Mutating a minibinder against a glycosyl hydrolase family 32 domain

The surface covered by the binder was made mostly of β-strands, with exposed aromatic side chains flanked by charged ones. It belonged to a glycosyl hydrolase family 32 N-terminal domain-containing protein from Candidatus Pacearchaeota. All complexes described here were modeled, and the binding outcomes are predictions drawn from them, not measurements.

Target sequence: MWVSNAGQDGFSTQNTDCELYISEDGVKWKRKAKLNFDKDFLVWHLEVREKNNKYFMLFSGRRKMGENGLSLYCAKSKDGINWEINEETLIQNSEIFPLIYKPSFIFHEGKIKIWYSTMSNTKEWKNWYTERPLDVFN

Starting binder, 75 residues: MRRRDDPRTLVIDTEAAESSPFRLRPRLRVVKEGGRVTMRLVVEREGEGSDEELREDLRAMLRSLEFPIYFFLFN

Predicted structure:
Amino acid sequence: MWVSNAGQDGFSTQNTDCELYISEDGVKWKRKAKLNFDKDFLVWHLEVREKNNKYFMLFSGRRKMGENGLSLYCAKSKDGINWEINEETLIQNSEIFPLIYKPSFIFHEGKIKIWYSTMSNTKEWKNWYTERPLDVFN
Amino acid sequence: MRRRDDPRTLVIDTEAAESSPFRLRPRLRVVKEGGRVTMRLVVEREGEGSDEELREDLRAMLRSLEFPIYFFLFN
């Protein structure tokens, strides 16, 4: 289980600790590793999927410098601990939907199927579905 | 012109961000009333797909709703 921990700062946090936890029984969890990212990003809500002994992440986040709001990004890893971020947005936020949260995805026939939530600039929640080719991780 | 927001009620509709050949269309309603929380999820299935694809889609869709629900209940 890969997680992002915002701590007590909640929505105002400038940093998150991303960690890998393992469990044999699904009840007791041990921290296995702190995740390393190759670029200076705030990595907030994340989801990791495994395919062909490789790891793929979608995350809600931003560059720590020069970016506002939250967009969706993707990353890849060979070991699930050391991550390479694609610095191009997978799904770009907007003035109407400046906050993109909680991505979820599955692999299907050479693409990924993506669900995500947004909070609008008027604080209304909406859920979205879209698809992207699998090569967005390259 | 006015959308009426009831602070005791959360409603989430789902849209395709782009054209899509297949999707689930959830509508979630959460009501806080007198210390009780009632949740109703109606999911309309559009298009064709196997039962396994439906289960995978449903799991992914539900995971995307977790944070809006948490935010509403605890904020």

The binder's first strand and the loop after it ran along target residues W125 to R132, pairing backbone to backbone with N127 and Y129. Its helix stretched from target H108 and K113, across W115, to an aromatic patch around F11, Y101 and W125. Each mutant was made from the best design so far and compared with it. All mutations are in the binder.

The first mutant combined R63Y and L65H in the helix and was predicted to impair binding severely. R63 had formed a salt bridge with target E47, close to the like charge of K102, and L65 had rested against target N127. The mutant could not be placed reliably on the target. Losing the charge pair or making position 65 more polar could each have contributed.

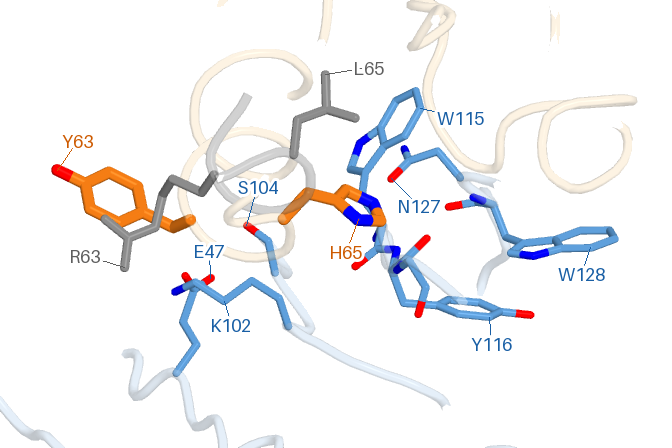
R63Y and L65H laid onto the earlier pose near target E47, K102 and N127, with old side chains gray, new ones orange and target residues blue. These views use one predicted model apiece and draw its polar contacts as dashes; a bond that most other predictions lack is treated as absent in the text.

S64E, also in the helix, was expected to reduce affinity sharply. The serine had sat against target W115 and Y116 and hydrogen-bonded to N127. With glutamate, no dependable binding arrangement emerged, which suggests that this snug site could not house a longer, charged side chain.

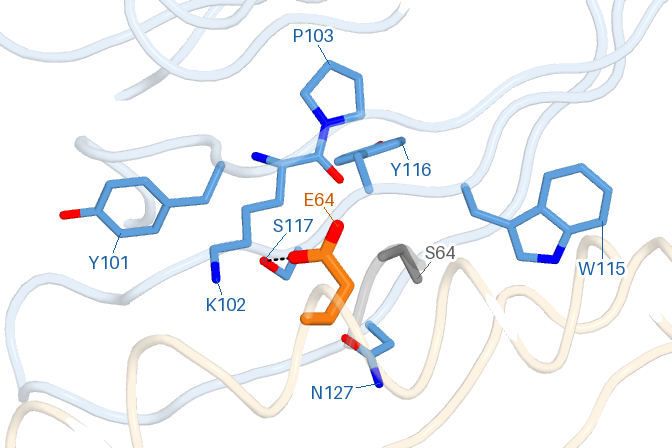
S64E among target W115, Y116, S117 and N127.

Together, I12V in the strand and R23L in the following loop were predicted to improve binding. Valine touched the same target residues as isoleucine had: W125, K126 and N127. L23 gave up the arginine's contact with target Y129, while binder F22 came to lie against Y129 and W115. That rearrangement may have helped, although neither mutation was tested alone. Both were carried forward.

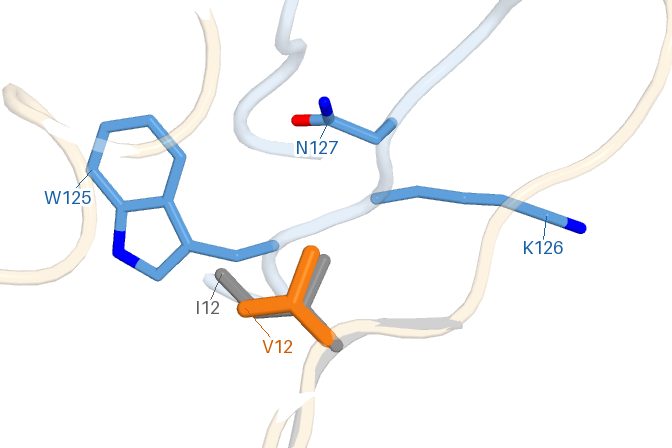
I12V beside target W125, K126 and N127.

F67E left predicted affinity about the same. This helix phenylalanine had lain against target F11, H45, Y101 and W125, and glutamate reached all but F11. Elsewhere, binder S20 lost its contacts with target Y129 and T130. The contacts did not explain why a charge was tolerated in such aromatic surroundings. The mutation was not kept.

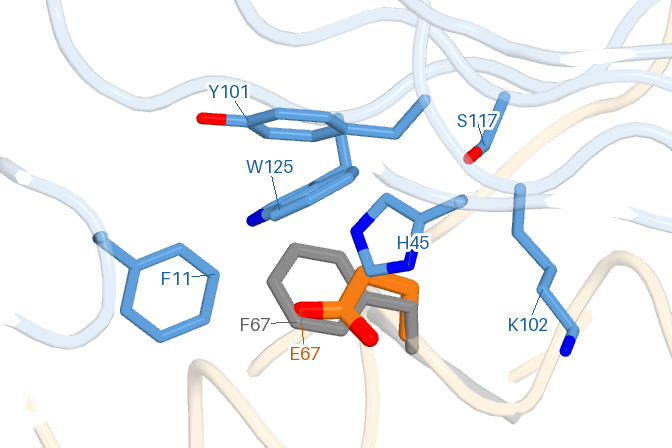
F67E facing target F11, H45, Y101 and W125.

A large predicted loss came with the helix mutations M61V and P68E. M61 had leaned on target W115, and P68 on S117 and W125, but the mutant's position on the target was too uncertain to assign new contacts. Valine is shorter than methionine and less suited to a helix, while glutamate put a charge where a compact ring had been. Either could have been responsible.

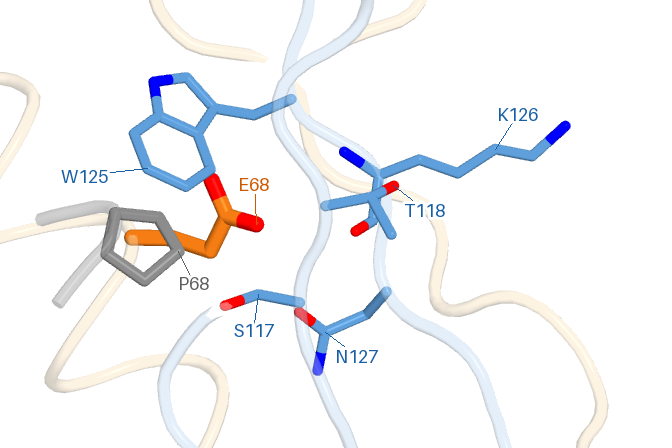
P68E laid onto the earlier pose, next to target S117 and W125.

T14V with F22Y was predicted to destabilize the complex. In the strand, T14 had contacted target W115, N127 and W128, whereas valine only grazed N127. In the loop, F22 had lain against target W115 and Y129, whereas tyrosine only brushed Y129. The helix gained contacts with target I106 and W115, apparently too little to offset the looser fit at the two mutated sites.

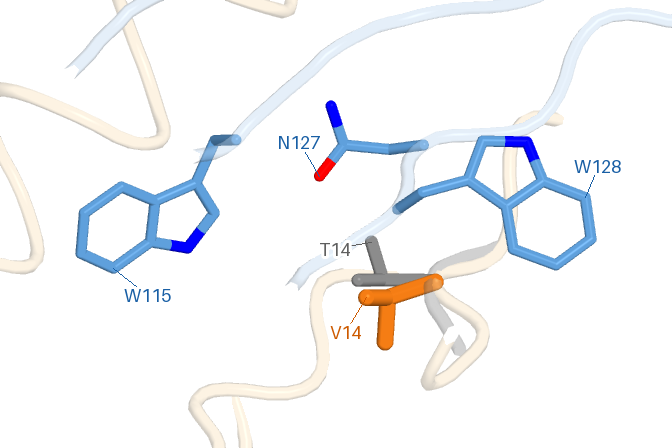
T14V near target W115, N127 and W128.

Shortening a strand glutamate with E15D was expected to reduce affinity greatly. E15 had lain along target K126 and W128, formed a salt bridge with K126, and made backbone hydrogen bonds to N127 and Y129. No trustworthy complex was obtained with aspartate. Since the charge was unchanged, the likely causes were its shorter reach and its poorer fit to a β-strand.

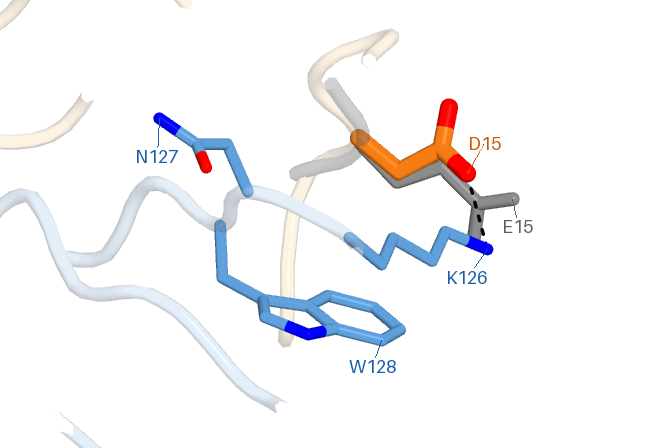
E15D alongside target K126, N127 and W128.

The loop mutation E18S was predicted to destabilize the complex severely. The glutamate had hydrogen-bonded to target T130 and formed a salt bridge with R132. Serine, small and neutral, cannot make that charge pair, and the modeled binder no longer settled convincingly on the target. An acid at this position appeared to anchor the loop.

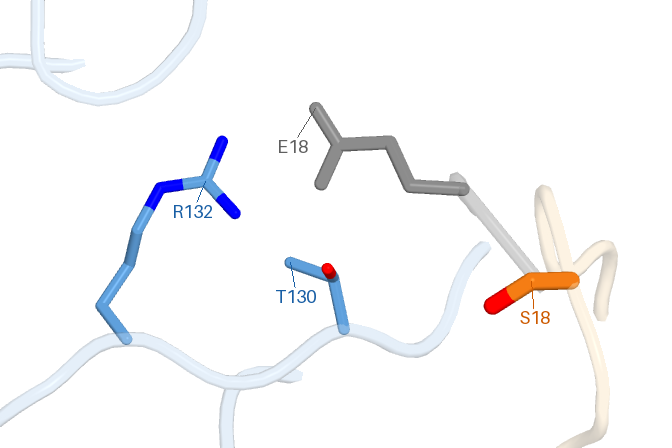
E18S laid onto the earlier pose, by target T130 and R132.

Pairing V12Y in the strand with E66M in the helix gave a predicted loss. Tyrosine kept the valine's contacts with target W125, K126 and N127 and added hydrogen bonds to the backbone of the last two. M66 had no consistent partner, where E66 had just reached target K102. Among other shifts, binder L10 left target W125, T14 left W115, and S20 lost its hydrogen bond to T130. The bulky ring may have displaced its neighbors, though its effect could not be separated from that of E66M.

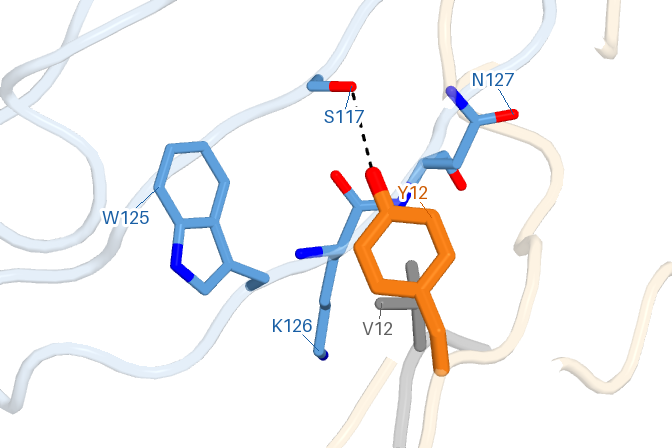
V12Y against target W125, K126 and N127.

E18D was expected to enhance affinity. Aspartate preserved both the hydrogen bond to target T130 and the salt bridge with R132. Around it, binder S20 moved from target T130 to E131, and D57 and A60 came against target W115 as T14 left it. Taken with E18S, this suggested that the charge was needed and that a shorter acid seated the binder better. The mutant became the best design so far.

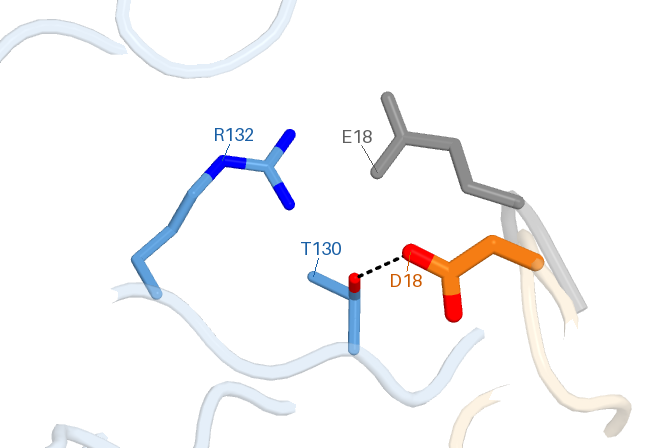
E18D with target T130 and R132.

A predicted gain followed from F22M in the same loop. Methionine lay against target Y129, as phenylalanine had by this stage, and binder S20 regained contact with target T130 and hydrogen-bonded to the backbone of E131. A flexible nonpolar side chain may have let the loop settle closer than an aromatic ring allowed. F22M was carried forward.

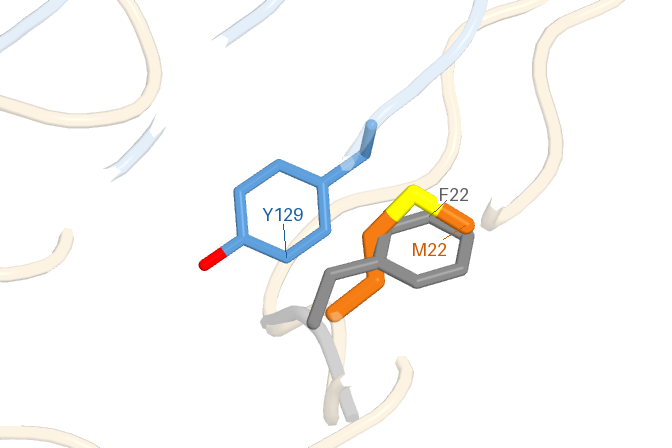
F22M next to target Y129.

A16P, at the end of the strand, made no appreciable difference to predicted binding and was not retained. Alanine and proline alike only skimmed target W128 and Y129. Binder T14 gained contact with target W128, and L65 lost contact with N127. Proline lacks a backbone NH, but the pairing with the target ran through neighboring residues, which probably explains the tolerance.

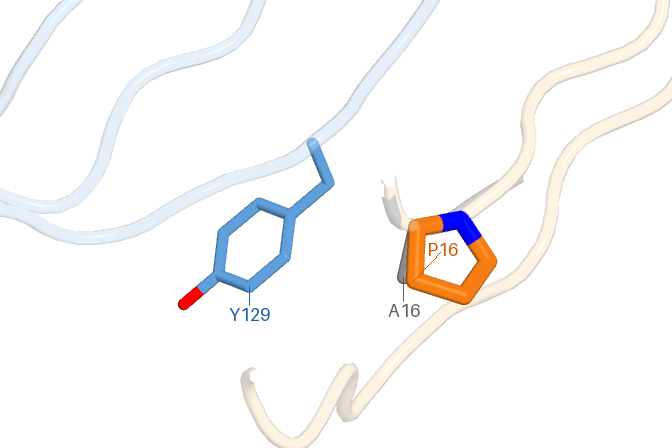
A16P near target Y129.

With D13E and A17S, the predicted stability of the complex was essentially unchanged. Strand position 13 kept its backbone hydrogen bond to target N127. Loop position 17 kept its backbone bond to Y129 and its contact with W128, and the serine added a hydrogen bond to target Y116. Both positions seemed to work mainly through the backbone, and neither mutation was adopted.

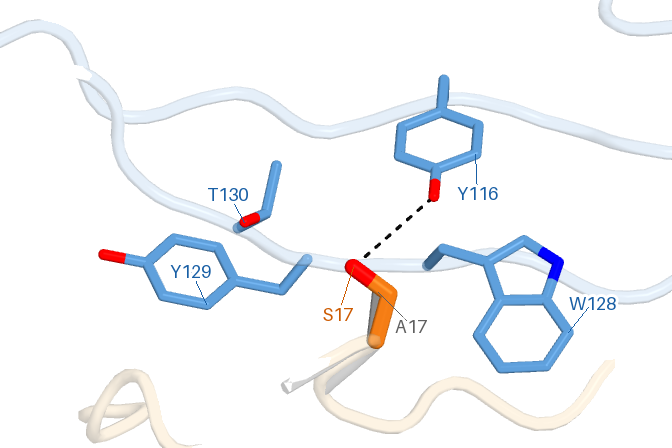
A17S among target Y116, W128 and Y129.

F71H was expected to leave affinity roughly where it was. Near the end of the helix, phenylalanine had touched target F11, M119 and W125. Histidine held on to F11 and W125 but not M119, and binder F67 lost contact with target K102. A smaller, more polar ring apparently sufficed here, but F71 stayed.

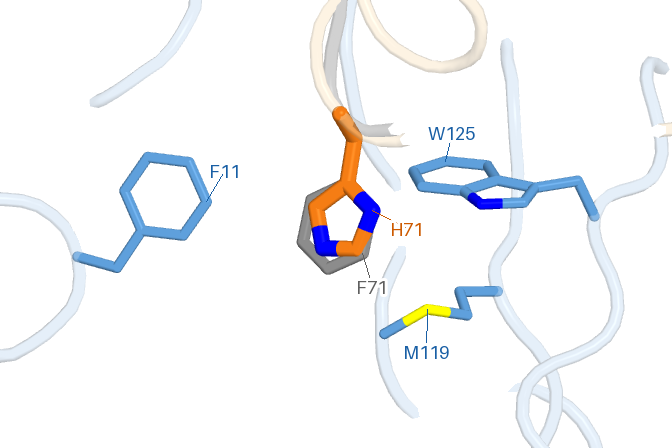
F71H facing target F11, M119 and W125.

The helix mutation D57L was predicted to impair binding. Aspartate had formed a salt bridge with target K113 and touched W115. Leucine rested against target I106 and K113 instead, and the added nonpolar contact seemingly did not make up for the lost charge pair and tryptophan contact.

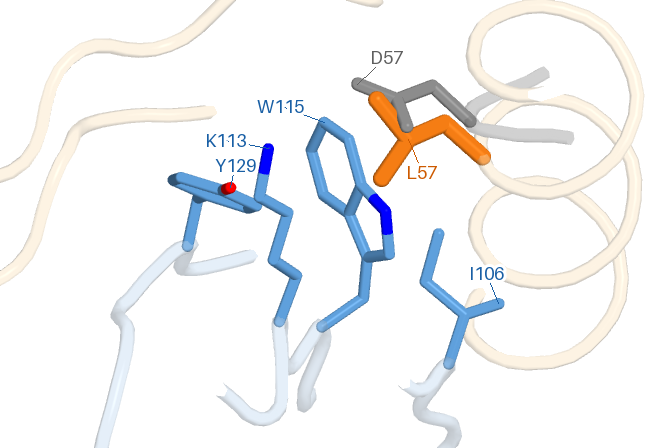
D57L near target I106, K113 and W115.

P68K was expected to reduce affinity substantially. Proline had fitted against target S117 and W125, while lysine touched only W125. Binder L10, V12 and L65 also lost contacts with target W125, K126 and N127, respectively, although T14 gained one with W128. A long, charged side chain probably wedged the interface apart here, a reading consistent with the earlier mutant containing P68E.

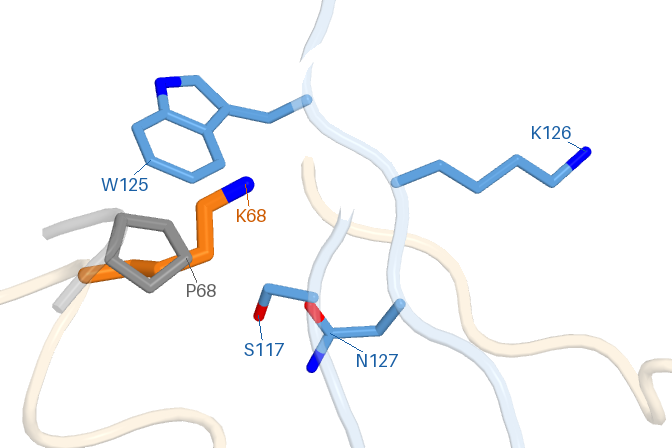
P68K beside target S117, W125, K126 and N127.

E53Q brought neither a predicted gain nor a predicted loss and was not kept. Like the glutamate, glutamine at this helix position touched target H108 and hydrogen-bonded to it, but the salt bridge with K113 disappeared. That bridge may have been dispensable because binder D57 also paired with K113.

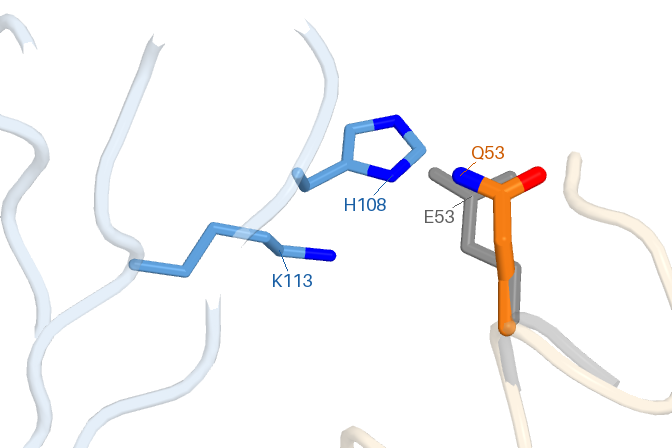
E53Q with target H108 and K113.

The best design overall carried I12V, E18D, F22M and R23L. It was predicted to bind far better than the starting design, and its interface was modeled with confidence.

Final binder: MRRRDDPRTLVVDTEAADSSPMLLRPRLRVVKEGGRVTMRLVVEREGEGSDEELREDLRAMLRSLEFPIYFFLFN

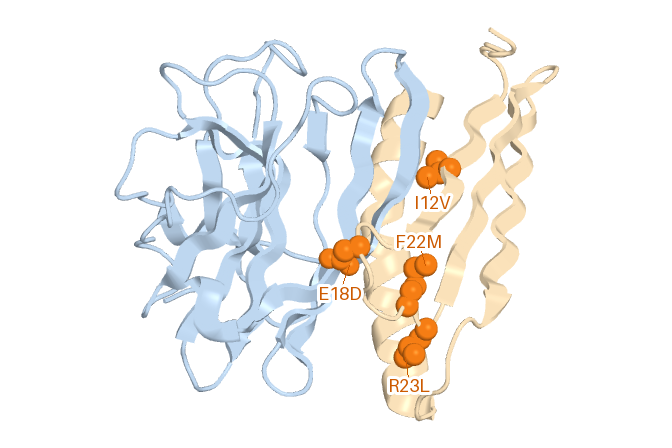
The whole final complex, with the target pale blue, the binder pale orange and the side chains that differ from the start as orange spheres.

For this target, the predictions favor a binder strand paired with the backbone of N127 and Y129, supported by acids that meet the target's basic residues. Binder position 15 called for the full length of glutamate toward target K126, position 18 did best with aspartate toward R132, and position 57 preferred aspartate to leucine beside K113. Small side chains suited the close approach of the helix, with serine at 64 by target W115 and N127 and proline at 68 by S117 and W125. Methionine was favored at 22, against target Y129. Valine at 12 with leucine at 23 was supported only as a pair, and R63, L65, M61 and T14 are reasonable to keep, although each was changed only alongside another residue.

Binder positions 13, 16, 17, 53, 67 and 71 accepted the substitutions tried without a predicted benefit. The changes to avoid, on these predictions, are long charged side chains at 64 or 68, a shorter acid at 15, and removal of the negative charge at 18 or 57.